Q: The target, a polymerase nucleotidyl transferase domain-containing protein from unclassified Candidatus Bathyarchaeota, or possibly one domain of it, reads: MSERIEVTYEEERWDLLRALRGEAASLMRPLVSIHVDCIAYGSLARGDVKPTSDVDIFIPNPPVPELVEAALEREGVKASEREIVQATPGYAAKGYIYTKERQGYSFPLVSLLPAERDFYSFAGSIYLKQLEADLRVPGVDKRLMLIEPTKRGHVESPIAGREGEVARLLGVDLRIVRERVRTLERRRSVGRTGVYLKYSLEPTEGFGEALHRLSLHRPAVRKRLG

The starting minibinder, 90 residues long, reads: MRAEHFELLAFSAGRRYSRRLGELLLAAKDRILEFFREEGISLLEFMSVVVEARAGFREIARRADSADEFFREFRRLFRRQLARYRARRR

In silico complex, binder last:
Amino acid sequence: MSERIEVTYEEERWDLLRALRGEAASLMRPLVSIHVDCIAYGSLARGDVKPTSDVDIFIPNPPVPELVEAALEREGVKASEREIVQATPGYAAKGYIYTKERQGYSFPLVSLLPAERDFYSFAGSIYLKQLEADLRVPGVDKRLMLIEPTKRGHVESPIAGREGEVARLLGVDLRIVRERVRTLERRRSVGRTGVYLKYSLEPTEGFGEALHRLSLHRPAVRKRLG
Amino acid sequence: MRAEHFELLAFSAGRRYSRRLGELLLAAKDRILEFFREEGISLLEFMSVVVEARAGFREIARRADSADEFFREFRRLFRRQLARYRARRR
Repeated sequence: MSERIEVTYEEERWDLLRALRGEAASLMRPLVSIHVDCIAYGSLARGDVKPTSDVDIFIPNPPVPELVEAALEREGVKASEREIVQATPGYAAKGYIYTKERQGYSFPLVSLLPAERDFYSFAGSIYLKQLEADLRVPGVDKRLMLIEPTKRGHVESPIAGREGEVARLLGVDLRIVRERVRTLERRRSVGRTGVYLKYSLEPTEGFGEALHRLSLHRPAVRKRLG
Repeated sequence: MRAEHFELLAFSAGRRYSRRLGELLLAAKDRILEFFREEGISLLEFMSVVVEARAGFREIARRADSADEFFREFRRLFRRQLARYRARRR
């Protein structure tokens, strides 16, 4: 029997959600205005935010990093820091543009594998129009709990032993669900590992220029370029 | 390539590399977009080439007396650099 827990949000949590989504919308509008698709994902999309939740806007098919940066500059969105991160040698290198401590943009610098794309559907994701319509979507959090929005908050339940049902509900491949479960369970028993690559861009440095230079001496970066 | 995207990148090039380069890219916009359309040049190729050869594009912009002269020199340099870029990608 799956264990379902109903969670009722207090007004402070609804206030937090509205505030964080207001910030998310501000970050998304510059991109939407030039026809660049972007999503809010995770707790922003599901609604189960905490004070420590990030406002991270993901651009799944970025045109070029320079266009993203130009759109932000036009709308007065200031970048405080830019980074390239590759979490593991096998994972896609991503660009990050931070606007505040817990806020910014992320985008792949190489083509994503199907599993890497499915992560956003697994965690829950929404577009600007859905966010502005106060839509919340189901998704799985880092505790491996399925979060299903309700009028008063959400219902949460473990996904263990229900991977097939969860995959169908979220529209993702069953193998991706099983892989995420294995990864998160291994992390609990072994602990966190550091990132393979984290590189802060110089103010005048471009993402493409930096990625190319990093690939010259890092086989794992180079392997994912092609 | 959307004209809007080209215009944004031209403004960005003006702020990052040379104000005159940005101005001349915009002044020659229609010719450059037609050239890109005829040659099947993607947005990624445009930015990659301009970034890699930015010193050359700045110099062409500095020397040009008109949008017409700029476009002719831009096309010549761009074709050369594009061929190098594509050769590395094969």

Where do they meet?

A: The binder's first helix lies across the target's Ile34 and a helix running from Glu66 to Arg74, with both hydrophobic and acidic side chains. Its third helix reaches the target's Val64 and Glu66. All structures and outcomes here are computed, not measured, and real binding may differ. Each variant is compared with the template, the best design so far.

Q: Does R2N+E4R+R15Q reduce affinity for the target?

A: Yes, predicted affinity falls sharply. The binder's Arg2 rested on the target's His35, while Glu4 and Arg15 formed salt bridges with the target's Arg74 and Glu73. The variant has no reliable pose. Losing both charge pairs may explain this, but no change can be singled out.

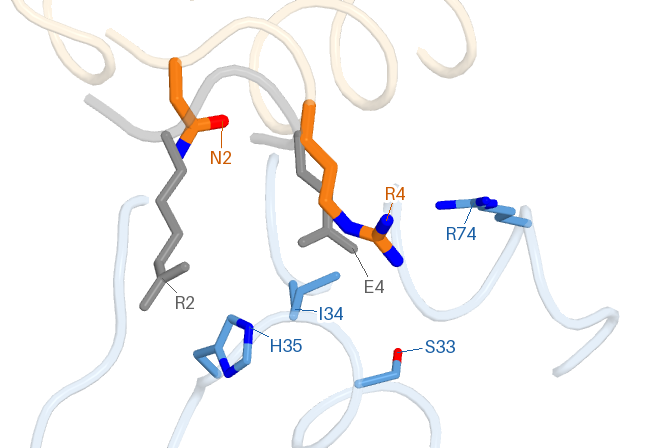
E4R and R2N near the target's Ile34, His35 and Arg74, with old side chains gray, new ones orange and target residues blue. The close-ups each come from a single predicted structure, whose polar contacts are dashed; only those that persist from model to model count as bonds in the text.

Q: Would R15S alone leave the binder binding any differently?

A: Yes, more weakly in the prediction, with its placement uncertain. Serine is short and neutral, so it presumably replaces neither arginine's packing against the target's Glu73 nor the salt bridge.

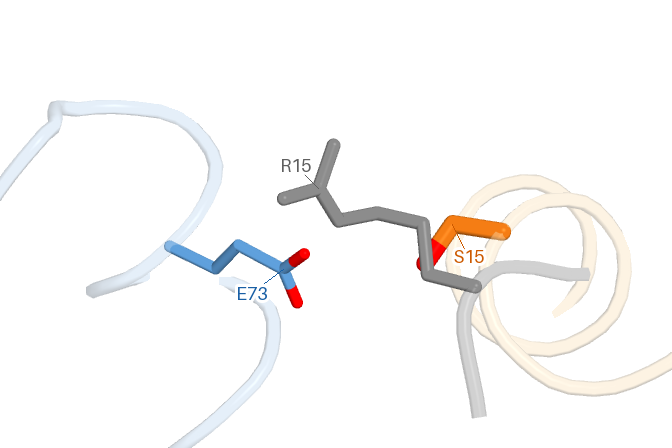
R15S beside the target's Glu73.

Q: Does S42T make it a weaker binder?

A: Not weaker, just about equivalent, as modelled. Neither serine nor threonine at this binder loop position keeps steady contact with the target.

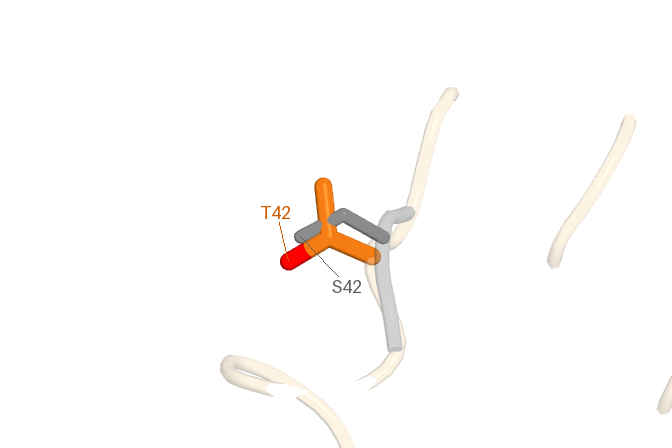
S42T, with no target residue close enough to draw.

Q: How would L44E+R58V change engagement with the target?

A: It strengthens predicted engagement and becomes the template. In the binder's third helix, Glu44 touches the target's Val64 as leucine did, and position 58 makes no lasting contact either way. The binder's Arg16 no longer sits near the target's Arg82, perhaps easing repulsion, but the contacts give no clear explanation.

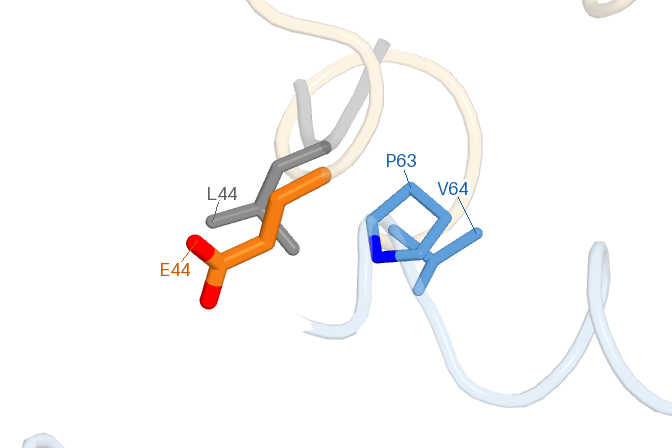
L44E near the target's Pro63 and Val64.

Q: Does L8F+R54Q lower affinity?

A: Yes, a large drop is predicted, and no dependable pose emerges. The binder's Leu8 nestled among the target's Ile34, Leu67, Ala70, Ala71 and Arg74, whereas Arg54 only grazed the target's Glu209. Phenylalanine may be too bulky there, though it is not tried alone.

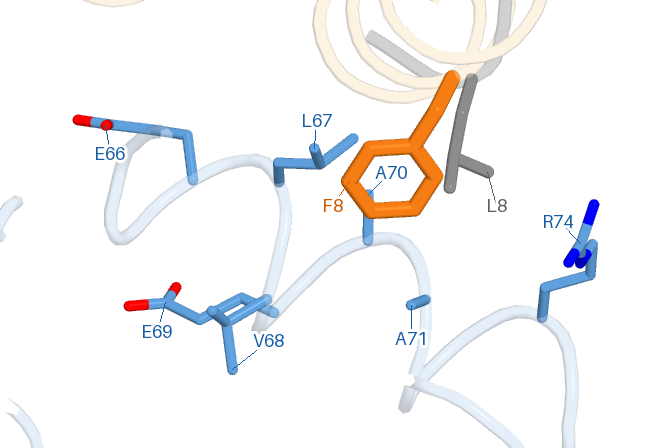
L8F, laid onto the earlier pose, near the target's Leu67, Ala70, Ala71 and Arg74.

Q: Would binding differ with H5F?

A: Yes, it is expected to be weaker. The binder's His5 hydrogen-bonded to the backbone of the target's Ile34 and lay against Leu67. Phenylalanine keeps the Leu67 contact but cannot form that bond. The binder's Ser12 gains contacts, yet its Arg2, Glu4 and Glu44 lose theirs, suggesting that histidine helps seat the binder.

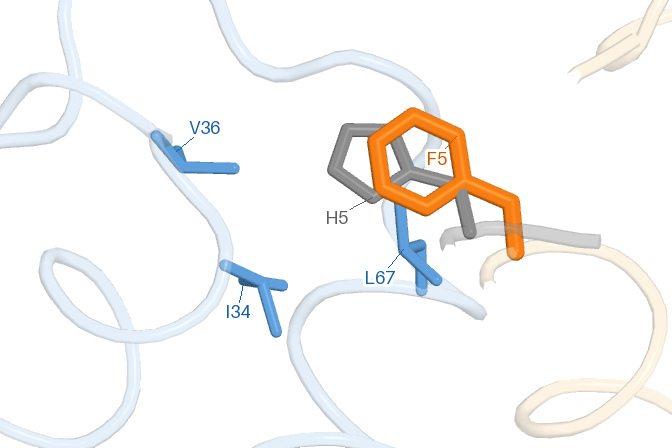
H5F near the target's Ile34, Val36 and Leu67.

Q: Is R2T+E4Q a weaker binder?

A: Yes, weaker by prediction. The binder's Thr2 loses arginine's contact with the target's His35. Gln4 still touches the target's Ile34 and adds a hydrogen bond to the backbone of Ser33, apparently too little to compensate.

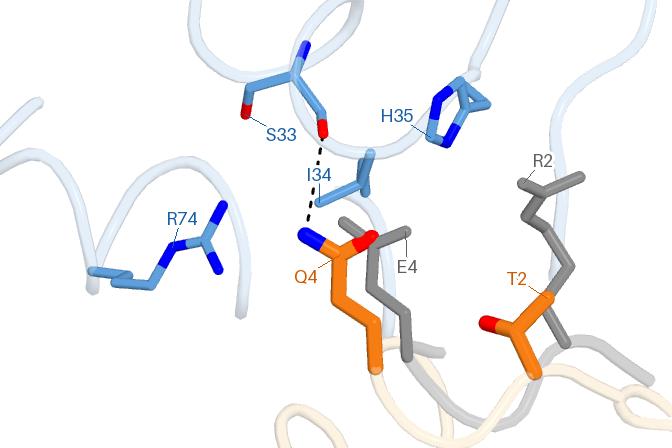
E4Q and R2T near the target's Ser33, Ile34, His35 and Arg74.

Q: What does R15F do to engagement?

A: It greatly weakens modelled engagement, leaving the pose unresolved. Phenylalanine offers bulk but no charge to pair with the target's Glu73, so size alone seems no substitute for arginine.

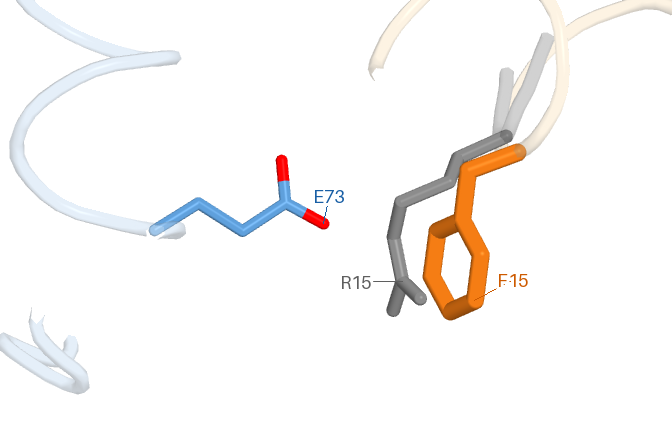
R15F, laid onto the earlier pose, beside the target's Glu73.

Q: Does H5K reduce affinity?

A: Yes, predicted affinity drops steeply, with no trustworthy placement. Lysine can donate hydrogen bonds, but its flexible, charged chain probably cannot mimic a compact ring that both bonds to the target's Ile34 backbone and covers Leu67.

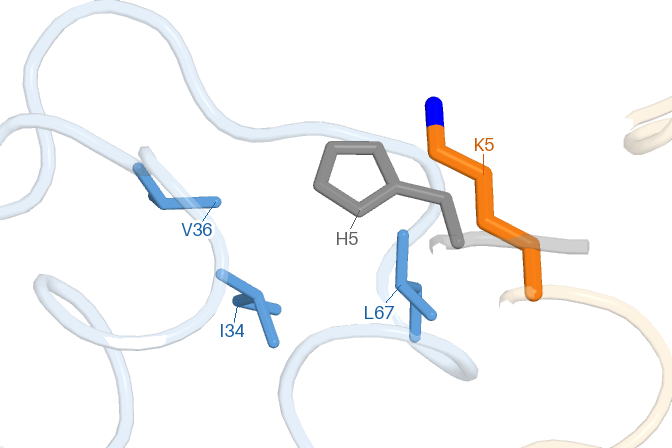
H5K near the target's Ile34, Val36 and Leu67.

Q: Would L8I+R15Y+R16Y bind any differently?

A: Yes, far more weakly in the prediction, and its position is uncertain. The binder's Leu8 is reshaped in its hydrophobic patch, Arg15's salt bridge to the target's Glu73 becomes impossible, and Arg16, which only brushed the target's Glu69, is replaced. Losing Arg15 could suffice, so isoleucine's own effect is unknown.

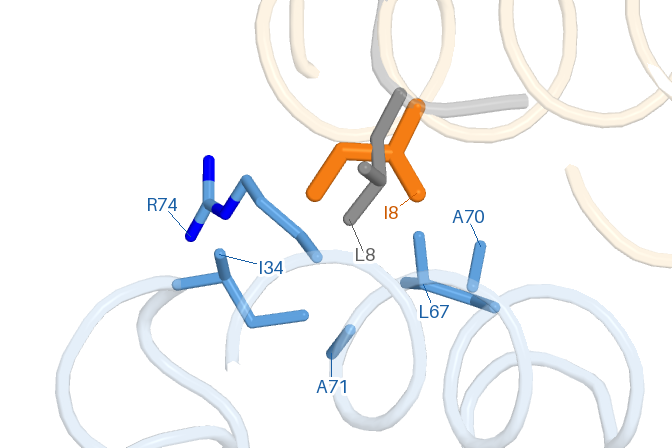
L8I, laid onto the earlier pose, among the target's Ile34, Leu67, Ala70, Ala71 and Arg74.

Q: Does R2Q+R16L make a weaker binder?

A: Yes, a much weaker one, as computed, without a settled pose. The binder's Arg2 lay on the target's His35, and Arg16 lightly touched the target's Glu69. Removing positive charge from a binder facing so many glutamates may matter, but the two changes cannot be separated.

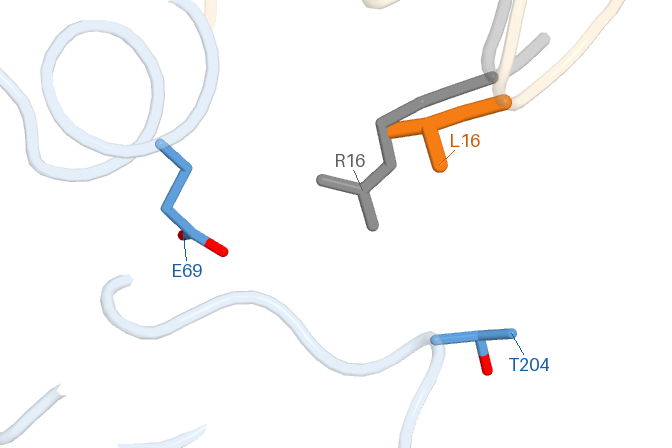
R16L near the target's Glu69 and Thr204.

Q: How would M47K affect engagement?

A: It weakens predicted engagement. The binder's Met47 lay against the target's Glu66; lysine keeps that contact, adds a salt bridge to it and reaches Val64. The contacts do not explain the loss, though stripping water from charged groups can cost more than pairing them returns.

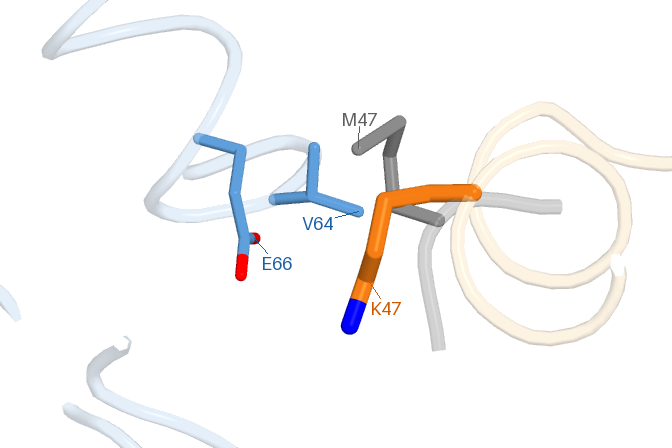
M47K beside the target's Val64 and Glu66.

Q: Does S12Y reduce affinity?

A: No, it raises predicted affinity greatly and becomes the template. The binder's Ser12 scarcely reached the target's Ala70 and Glu73, whereas tyrosine lies against Glu66 and Glu69, probably filling empty space. The binder's Leu9 and Met47 now touch the target's Val64, while Leu43 leaves it and Leu8 leaves Ala71. The binder's Arg16 is also back near the target's Arg82, so that repulsion seems tolerable.

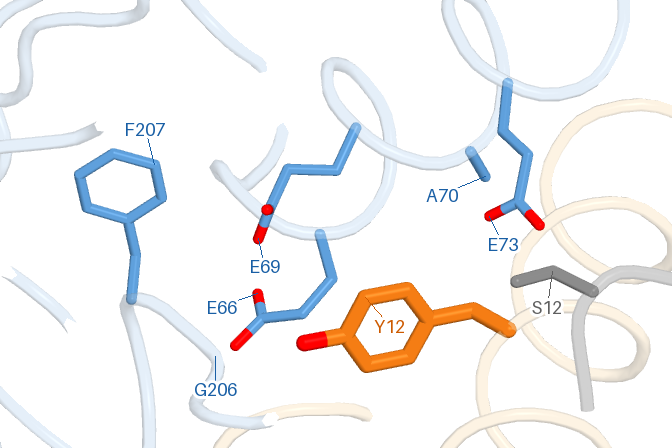
S12Y near the target's Glu66, Glu69, Ala70 and Glu73.

Q: Would Y12L+M47Y change binding?

A: No, essentially no difference is predicted, so the template stays. The binder's Leu12 touches the target's Glu66, Ala70 and Glu73, and Tyr47 keeps Glu66 but loses Val64. The binder's Leu43 regains Val64, and its Tyr17 hydrogen-bonds to the target's Thr204 backbone. Position 12 may mainly need bulk, although the changes could offset each other.

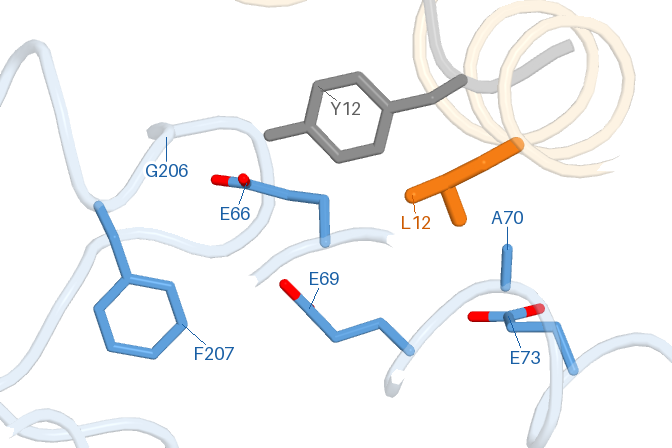
Y12L near the target's Glu66, Glu69, Ala70 and Glu73.

Q: Is the binder weaker with F11R+E44Q+A61G?

A: Not weaker; stronger, in fact, by prediction, and this becomes the template. The binder's Arg11 gives up phenylalanine's contact with the target's Glu73, Gln44 settles on the target's Val64, which glutamate by now only skimmed, and position 61 still has no steady contact. The binder's Tyr12 gains a hydrogen bond to the target's Glu69. A more positive charge may suit this acidic surface, but no single change can take the credit.

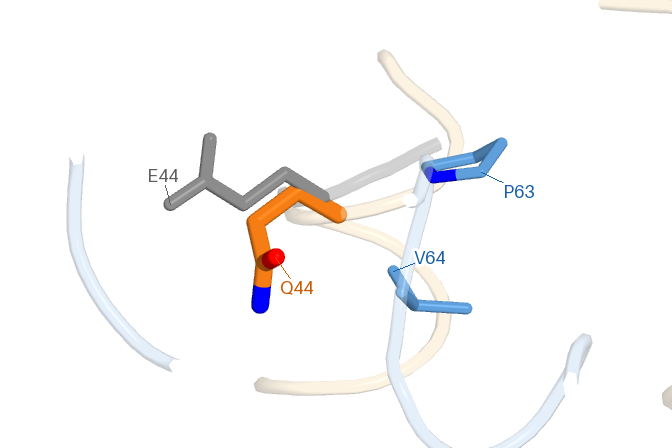
E44Q near the target's Pro63 and Val64.

Q: How would L8G+R15K+R54W alter engagement?

A: It severely weakens expected engagement, and the binder cannot be placed reliably. Glycine removes the side chain that met the target's Ile34, Leu67, Ala70 and Arg74. Lysine keeps the charge that paired with the target's Glu73 but has less reach, and tryptophan cannot keep the salt bridge Arg54 now makes with the target's Glu209. Any of these could contribute.

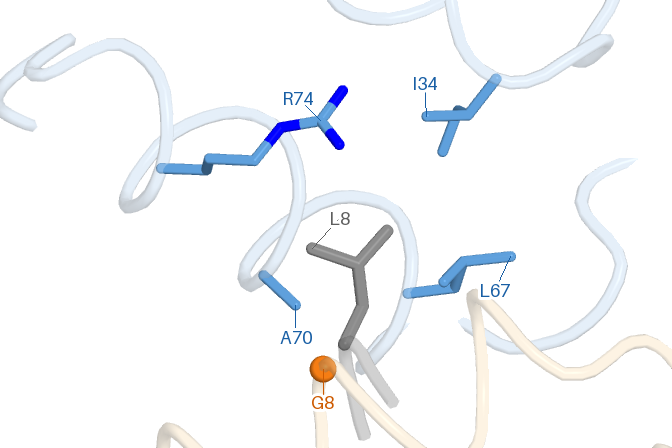
L8G, laid onto the earlier pose, among the target's Ile34, Leu67, Ala70 and Arg74.

Q: Which design is best overall?

A: The one carrying F11R+S12Y+L44Q+R58V+A61G, predicted to bind far better than the start, with a confidently modelled interface: MRAEHFELLARYAGRRYSRRLGELLLAAKDRILEFFREEGISLQEFMSVVVEARAGFVEIGRRADSADEFFREFRRLFRRQLARYRARRR

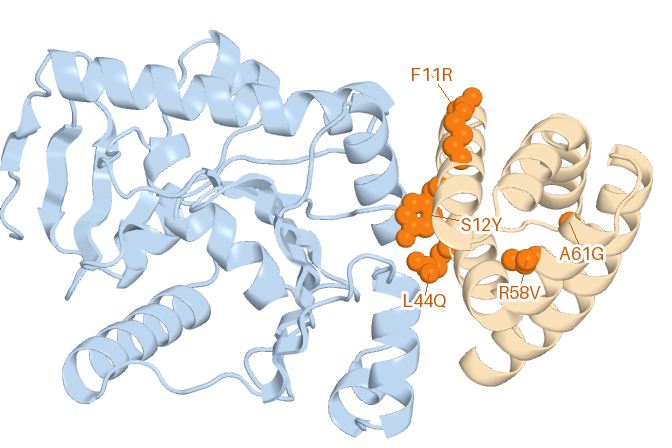
The final complex, target pale blue and binder pale orange, with side chains that differ from the start as orange spheres.

Q: What does this target want from a binder?

A: The predictions favor a first helix with histidine at 5, bonding to the target's Ile34 backbone, a large side chain such as tyrosine at 12, against the target's Glu66 and Glu69, and arginine at 15, paired with the target's Glu73. Single changes support all three.

They also favor keeping the binder's Leu8 and Leu9 around the target's Leu67, Arg2 on His35, and Arg16 and Arg54 paired with glutamates, although Leu9 is never varied and the others change only in combinations. In the third helix, uncharged Gln44 and Met47 cover the target's Val64.

They disfavor phenylalanine or lysine at binder position 5, returning to serine at 12, a neutral residue at 15, and lysine at 47, even with its added salt bridge.